Minibinder design against a Porphyromonas pyrophosphokinase

A histidine at the end of a helix marks the site considered here, on 2-amino-4-hydroxy-6-hydroxymethyldihydropteridine pyrophosphokinase from an unclassified Porphyromonas. The structures are modeled, so every pose and binding effect that follows is a prediction rather than a measurement.

Target sequence, possibly one domain of the protein: MTLRANGIHWMVLTIGSNTDAPRHVAYVERALGEHFSVCKATQPVQTAPIDFPYASADFTNIVLVAKTTLSQNEVYTILKQLETDCGRTPQSRQIHPELVPMDLDLIVWDGEVCKPRDLTRPYVQSGLAALGVEITDEH

Starting binder, 85 residues: MKGLSELDERERKLFEELRKAMRKRYDELVKEYSDADDPEVIRSVFLRAFIEVHPEFVKKGLNKLSHGDLYRLVWEAFLEYRRRR

Folding the sequences together gives this model.
């Protein structure tokens, strides 16, 4: 199947890091802008860990809206590769689960909520509001 | 961020081969799009070509650069060629 120009997809992504965050966030912001068309992004915010079962440093979080003609699976592949670039691997998750150098998530794809729990998080809601983005969750 | 100066002679040859392979694959893929001059189409087609093409070069030894740095360098080189035609 071949994509055409009218197959432009809108998505909401989130960035999270609690380890060497200034370096990893800067790397990923640049990489995301090179891979996708980033339309809007929040300023970085510091948040206490949410639903995180380990004692850890606070997270730096960003919410962003982007466009692509890639498939959803191709986007997941890219996000995983960028996480790996920052040192998040299956091994690091086993050895140092409290250290999250980079966590990239696809929250919304073409208006459909991919991660309902993540969407309810205060920083995501505040970020979407700051960006002027309204997401209707069907429940 | 890492640049081309981090590559030895063999790796630089692989990088040049990757650039050529990318141009060829891009030219094949972009023919399937009606809006070839749309910046969003250009970006997405190039990225799709990169996903297909670059893994073989990493296996051959072009692996000192992160995925993101390699993509950036190949993308920047592609944009330069487009400006010069």
């Amino acid at each position: 199947m071949t994509l055409r120009a009218n197959g432009i997809h809108w998505m909401v992504l989130t960035i999270g890091s609690n380890t060497d965050a200034p370096r990893h966030v800067a790397y990923v912001e640049r990489a995301l802008g090179e891979h996708f068309s980033v339309c809007k992004a929040t300023q970085p915010v510091q948040t206490a860990p949410i639903d995180f079962p380990y004692a850890s440093a606070d997270f730096t979080n960003i919410v962003l809206v982007a466009k692509t003609t890639l498939s959803q699976n191709e986007v997941y592949t890219i996000l995983k590769q960028l996480e790996t670039d920052c040192g998040r691997t299956p091994q690091s998750r086993q050895i140092h689960p409290e250290l999250v150098p980079m966590d990239l998530d696809l929250i919304v794809w073409d208006g459909e909520v991919c991660k309902p729990r993540d969407l309810t998080r205060p920083y995501v809601q505040s970020g979407l509001a700051a960006l002027g983005v309204e997401i209707t969750d069907e429940h | 961020m890492k640049g081309l100066s981090e590559l030895d002679e063999r790796e630089r040859k692989l990088f040049e081969e990757l650039r050529k392979a990318m141009r060829k694959r891009y030219d094949e893929l972009v023919k399937e799009y009606s809006d070839a001059d749309d910046p969003e189409v250009i970006r997405s087609v190039f990225l799709r070509a990169f996903i297909e093409v670059h893994p073989e070069f990493v296996k051959k030894g072009l692996n000192k650069l992160s995925h993101g740095d390699l993509y950036r360098l190949v993308w920047e080189a592609f944009l330069e060629y487009r400006r010069r035609r």

That histidine is the target's H35, and the surface around it mixes charged side chains with hydrophobic ones. The starting binder cannot be placed on the target with confidence. Each variant is made from, and compared with, the best design so far, called the working design. All mutations are in the binder.

Variant 1. The Y33F, Y71A variant shows reduced predicted binding to the target. It removes a hydroxyl from a binder loop and an aromatic ring from helix 3. Neither sequence docks convincingly, so contacts cannot explain the drop. The starting binder remains the working design.

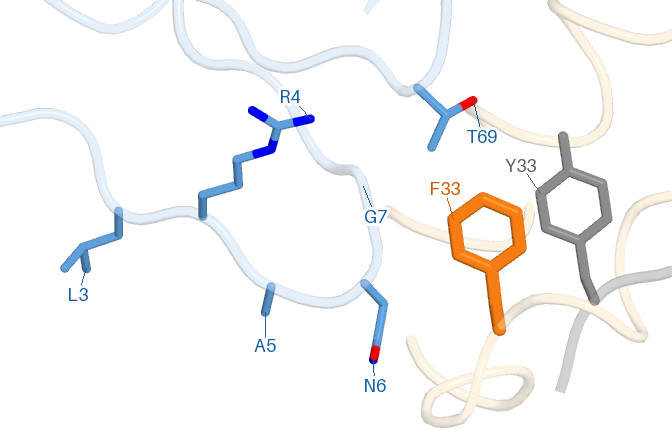
Y33F near target residues R4, A5 and T69, with the old side chain gray, the new one orange and the target's residues blue. Each close-up shows one of several predicted models, with close polar atoms joined by dashes; the description keeps to bonds found in a majority of the models.

Variant 2. With R43L and R48W in place, the binder is predicted to underperform the working design. Two positive charges on helix 2 give way to hydrophobic side chains. There is still no dependable pose to interpret, and both mutations are dropped.

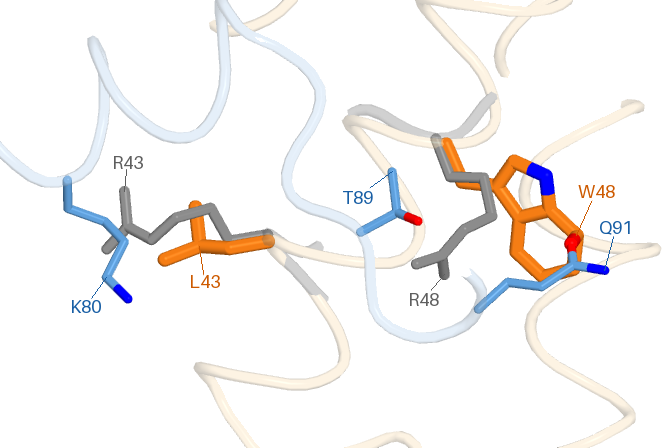
R43L and R48W with target residues K80, T89 and Q91, the old binder laid onto the new pose.

Variant 3. W75F weakens predicted affinity for the target. Helix 3 keeps an aromatic side chain, though a smaller one without the indole NH. The binder's placement is uncertain before and after, leaving the cause unknown. W75 stays.

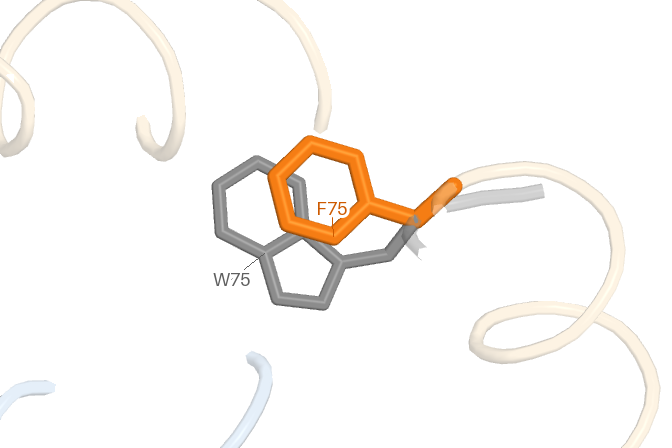
W75F, with no target residue close enough to be drawn.

Variant 4. For I51N with G68S, computed affinity is lower than the working design's. A hydrophobic position on helix 2 turns polar, and a glycine on helix 3 gains a side chain. Again the models settle on no interface that could explain the result, and neither mutation is kept.

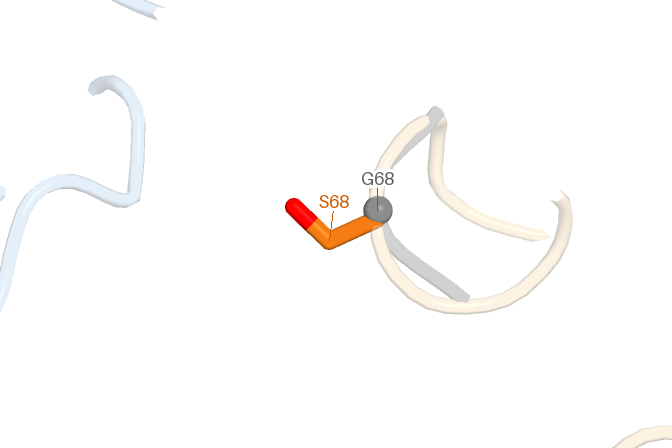
G68S, with the old binder laid onto the new pose and no target residue close enough to be drawn.

Variant 5. The R43K, S66T variant shows greatly improved predicted binding, and a confident pose appears. On helix 2, binder K43 hydrogen bonds to the backbone of target G33 and F36 and lies against E34. In a loop, binder T66 hydrogen bonds to target Y27 and rests on D85. Lysine's compact ammonium group plausibly suits the carbonyls exposed at the end of a helix, but the two mutations arrive together and cannot be credited separately. This becomes the working design.

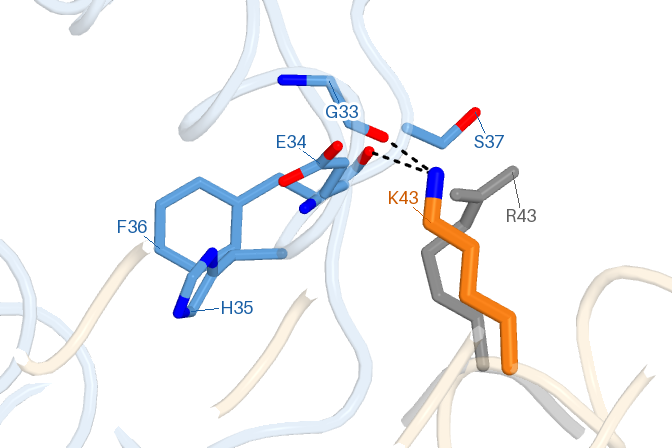
R43K beside target residues G33, E34, H35, F36 and S37.

Variant 6. With K31Y and K43W in place, the binder is expected to fall far short of the working design. Binder K31, on helix 1, only grazes target L3, whereas K43 bonds to the target backbone at G33 and F36. After the mutations, no reliable pose remains. Losing the lysine at 43 is the likelier cause, though this pair does not isolate it. Both are discarded.

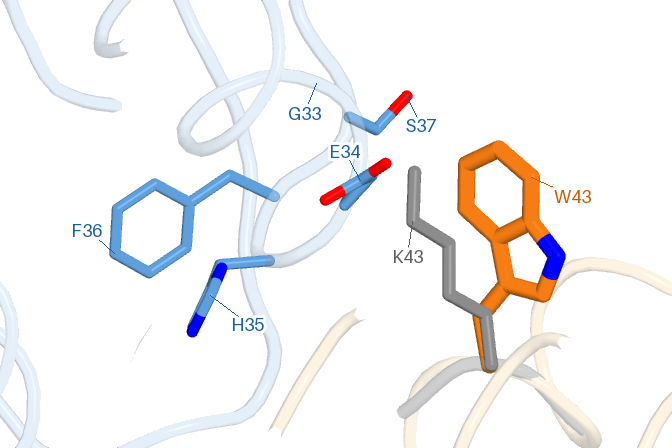
K43W with target residues G33 through S37, the variant laid onto the earlier design's pose.

Variant 7. S44A weakens predicted affinity. Binder S44, on helix 2, both touches and hydrogen bonds to target T69, and alanine keeps only the touch. Binder Y33 and R48 also lose their proximity to target R4, while binder Y71 gains a hydrogen bond to the backbone of target E34. The serine hydroxyl seems to matter against this polar loop, and S44 is retained.

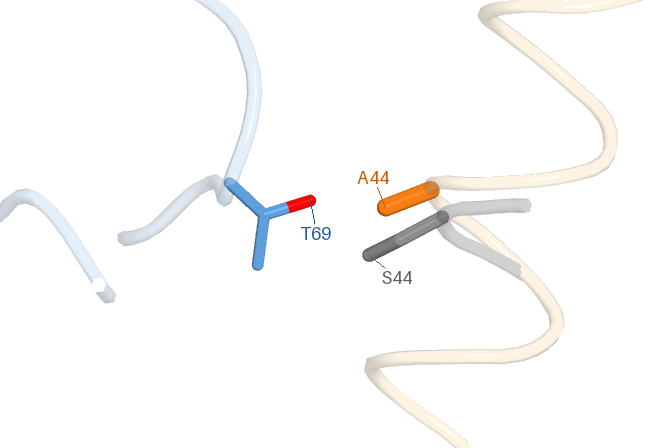
S44A next to target T69.

Variant 8. For K43L with H67R, computed affinity is far lower. Leucine cannot make the hydrogen bonds that binder K43 offers to target G33 and F36. Arginine replaces a helix 3 histidine that sits against target Q81 and bonds to D85 through its own backbone. The docking becomes uncertain, either mutation could be responsible, and neither is carried forward.

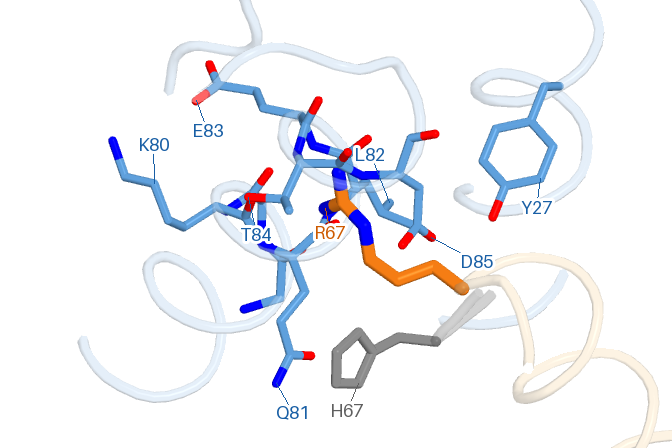
H67R with target residues including Y27, Q81, L82 and D85, the variant laid onto the earlier design's pose.

Variant 9. The L47Q variant shows sharply reduced predicted binding. Binder L47, on helix 2, lies against target H35, L70 and I78, and with glutamine there the model no longer finds a secure pose. A likely reason is that this largely hydrophobic patch buries the polar amide without satisfying its hydrogen bonds. The working design is unchanged.

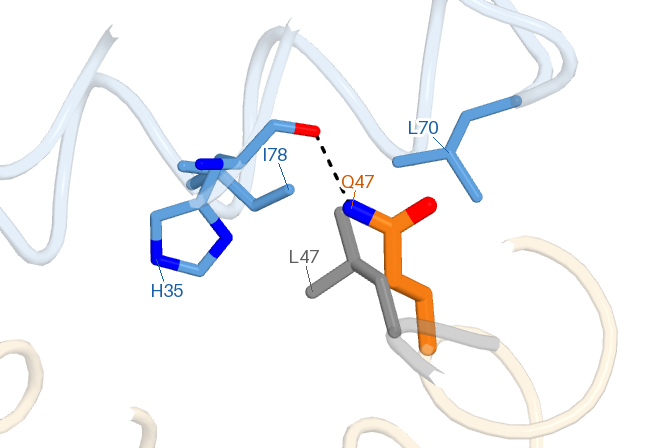
L47Q facing target H35, L70 and I78.

Variant 10. With K43H in place, the binder is predicted to underperform the working design by a wide margin. The lysine that bonds to the backbone of target G33 and F36 is this time replaced alone, and the pose again becomes unreliable. Histidine is shorter, stiffer and mostly neutral. Since no sequence with arginine, leucine or tryptophan here docks confidently either, the site seems to need lysine's particular reach and small charged tip. K43 stays.

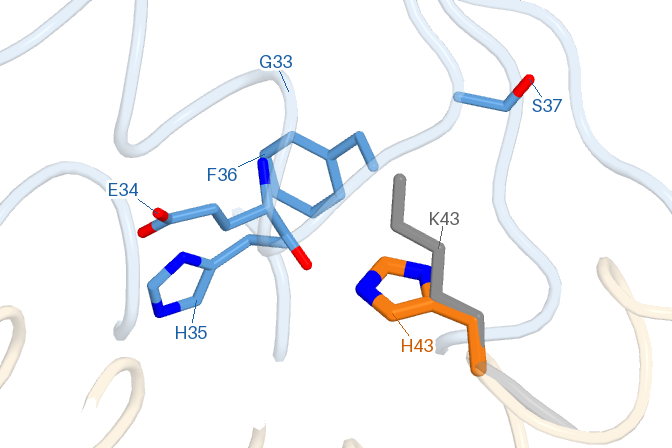
K43H with target residues G33 through S37, the variant laid onto the earlier design's pose.

Variant 11. R48H and R72K together greatly weaken predicted affinity. Binder R48, on helix 2, forms a salt bridge with target E74, hydrogen bonds to the backbone of T69 and lies on L70, despite the like charge of R4 nearby. Binder R72, on helix 3, rests against target E34, close to R30. The variant has no trustworthy pose. Histidine gives up both reach and charge, making it the more suspect change, but the lysine is not cleared. Both arginines are kept.

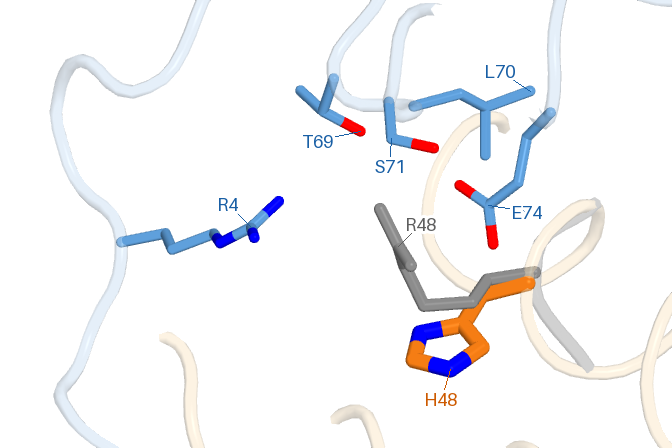
R48H with target R4, T69, L70, S71 and E74, the variant laid onto the earlier design's pose.

Variant 12. For H67Y, computed affinity is far higher than the working design's. Like the histidine, binder Y67 sits against target Q81 and keeps a backbone hydrogen bond to D85. It also reaches target H35 and L82, packing against both and hydrogen bonding to H35. The longer ring probably fills the space between two target helices while delivering its hydroxyl to a partner. Binder K43 meanwhile trades packing on target E34 for a bond to its backbone. This becomes the working design.

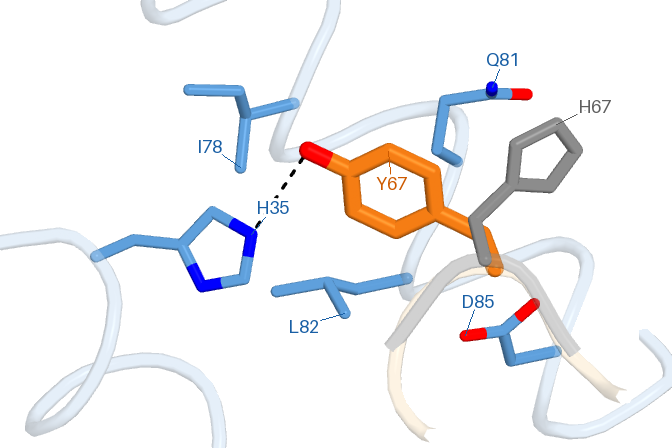
H67Y among target H35, I78, Q81, L82 and D85.

Variant 13. The E32R, R72I variant shows reduced predicted binding. Binder E32, on helix 1, loses its salt bridge with target R4, and the new arginine makes only a backbone-to-backbone bond with target L3. Binder I72 still lies on target R30 and E34 but cannot form the arginine's salt bridge with E34. New contacts appear between binder Y33, S34 and E40 and target A5, L3 and S37, respectively. They apparently do not make up for the lost charge pairs, and the variant is set aside.

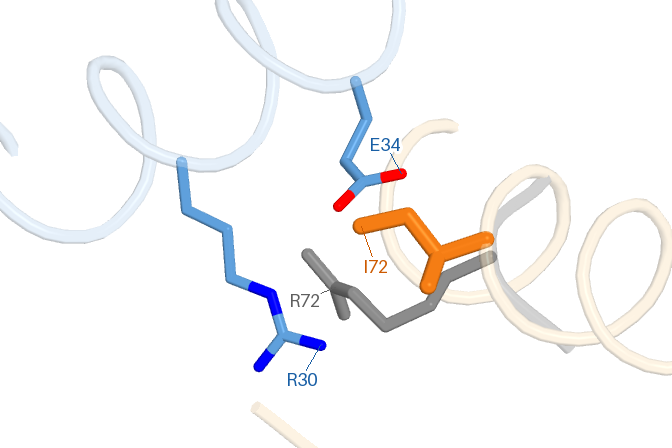
R72I beside target R30 and E34.

Variant 14. With Y67H and R72I in place, the binder is expected to trail the working design by a long way. Binder H67 stays against target Q81 and D85 but no longer reaches H35 or L82. I72 again lacks the salt bridge with target E34, and binder E40 again bonds to target S37. The large drop is consistent with the value of tyrosine seen in variant 12, although I72 may contribute. Neither is kept.

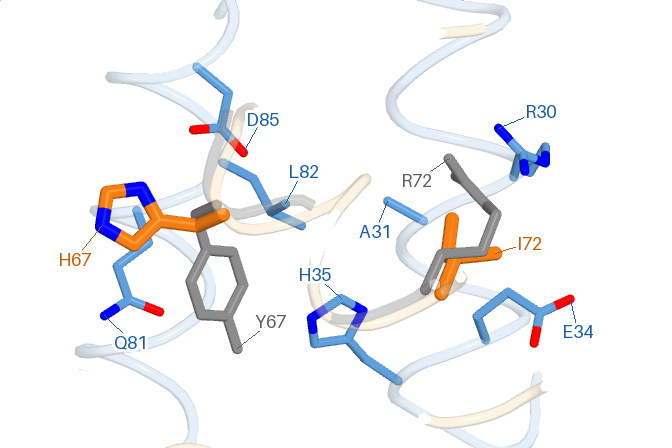
Y67H and R72I with target residues including R30, E34, H35, Q81, L82 and D85.

Variant 15. I51Y and Y71N together greatly weaken predicted affinity. On helix 2, binder Y51 spreads over target L70, E74 and I78, where isoleucine touches only I78. On helix 3, N71 exchanges the tyrosine's packing on target E34 and H35 for a hydrogen bond to the E34 backbone. The pose shifts: binder L47 leaves target L70 and I78, K43 loses its bond to target E34, and binder E40 gains one to target S37. Crowding at 51, the missing ring at 71, or both may unseat the binder. Both mutations are dropped.

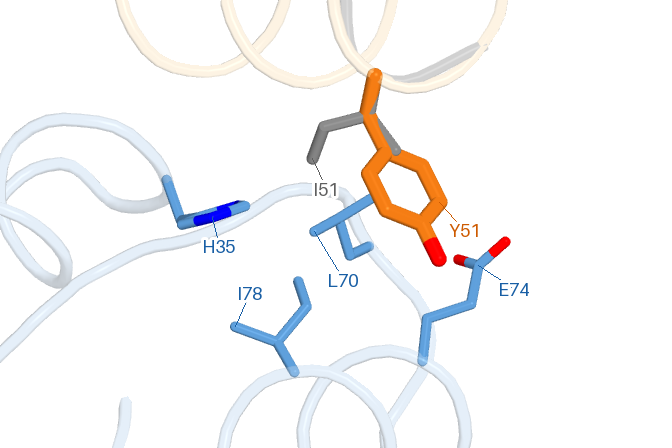
I51Y with target H35, L70, E74 and I78, the old binder laid onto the new pose.

Variant 16. For R72W, computed affinity is far lower. Tryptophan still lies against target E34 but gives up the salt bridge with it and the packing on R30. Farther away, binder R48 loses its salt bridge with target E74. Removing the like charge beside target R30 is evidently not enough to compensate, and a bulky, neutral ring seems a poor fit for this charged surface. R72 stays.

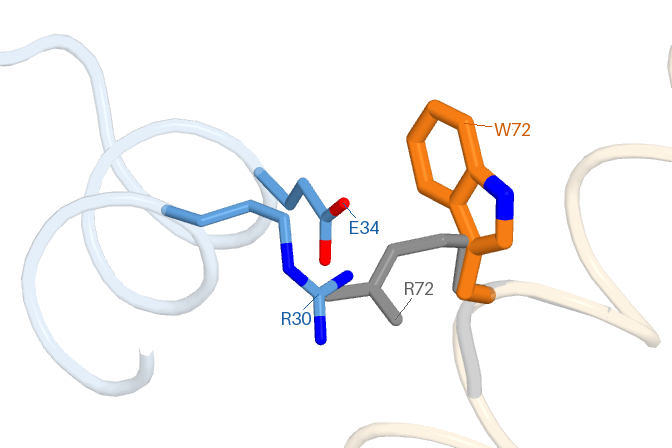
R72W beside target R30 and E34.

Variant 17. The M1F, R48N variant shows strongly reduced predicted binding. At the binder's N-terminus, M1 rests on target R30, whereas F1 finds no lasting contact. Binder N48 merely brushes target T69 and L70, without arginine's hydrogen bond to T69 or salt bridge with E74. Binder I51 also leaves target I78, and K43 reverts from bonding to target E34 to packing on it. As in variant 11, a shorter side chain at 48 is the probable cause, though it is not tested alone. The working design stands.

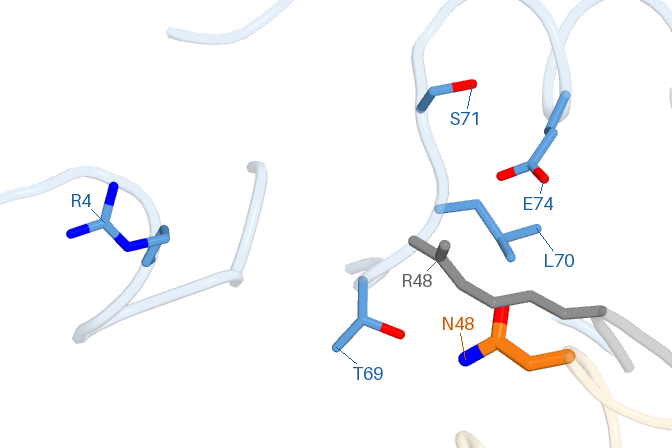
R48N with target R4, T69, L70, S71 and E74.

Variant 18. With T66S and Y67F in place, the binder is predicted to underperform the working design. Binder S66 preserves the threonine's contacts with target Y27 and D85. F67 keeps those with target Q81 and D85 but loses H35 and L82. Binder K43 loses its bond to target E34, while binder S34, D38 and E40 gain bonds to target R4, N6 and S37, respectively. The contacts point toward the missing tyrosine hydroxyl, which may hold the ring in place, without excluding a role for T66S. Neither is kept.

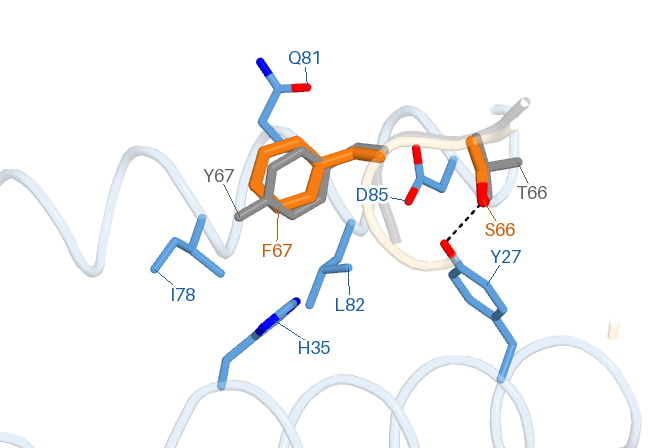
T66S and Y67F with target Y27, H35, I78, Q81, L82 and D85.

Variant 19. E40V and L47A together improve predicted affinity. Both lie on helix 2. Binder E40 has no stable target contact in the working design, whereas V40 nestles against target I8, S37, K67 and T68. Binder A47 only skims the target H35, L70 and I78 patch that leucine covers. Binder S44 adds hydrogen bonds to target T68 and the T69 backbone, binder Y33 settles on T69, and K43 loses its bond to target E34. Valine's new packing may drive the gain, or alanine may let the helix sit closer; the pair does not separate these. Both are carried forward.

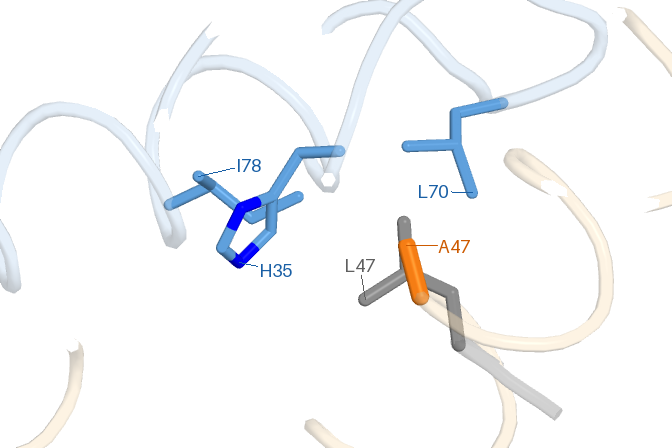
L47A facing target H35, L70 and I78.

Variant 19 is the best design overall. It carries E40V, R43K, L47A, S66T and H67Y, has a confidently modeled interface, and is predicted to bind far better than the start.

Final binder: MKGLSELDERERKLFEELRKAMRKRYDELVKEYSDADDPVVIKSVFARAFIEVHPEFVKKGLNKLTYGDLYRLVWEAFLEYRRRR

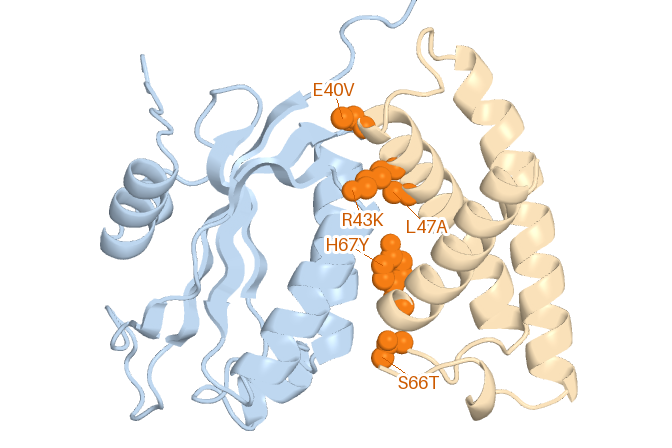
The final complex, with the target pale blue, the binder pale orange and side chains that differ from the start as orange spheres.

The predictions favor a binder that presents helices 2 and 3 to the surface around target H35. The best-supported choices, each tested by a single mutation, are lysine at binder 43 for the backbone of target G33 and F36, tyrosine at 67 for target H35, Q81 and L82, and serine at 44 for the target's T68–T69 segment. Arginine at 72, beside target R30 and E34, is also preferred to tryptophan, although its salt bridge is absent from the final model.

Paired mutations give weaker support for a long, positive side chain at binder 48 to reach target E74, valine at 40 near target I8 and S37, isoleucine at 51 against target I78, and an aromatic ring at 71 over target E34 and H35. Binder 47 accepts leucine or, alongside V40, alanine. A small hydroxyl side chain at 66 bonds to target Y27. In the final model, binder Y33 also contacts target R4 and T69, binder G68 bonds through its backbone to target Y27 and D85, binder W75 lies on target E34, and binder E76 pairs with target R30.

The predictions weigh against replacing binder K43, removing the hydroxyl at 44 or 67, placing a polar amide at 47, shortening 48, or putting a hydrophobic side chain at 72.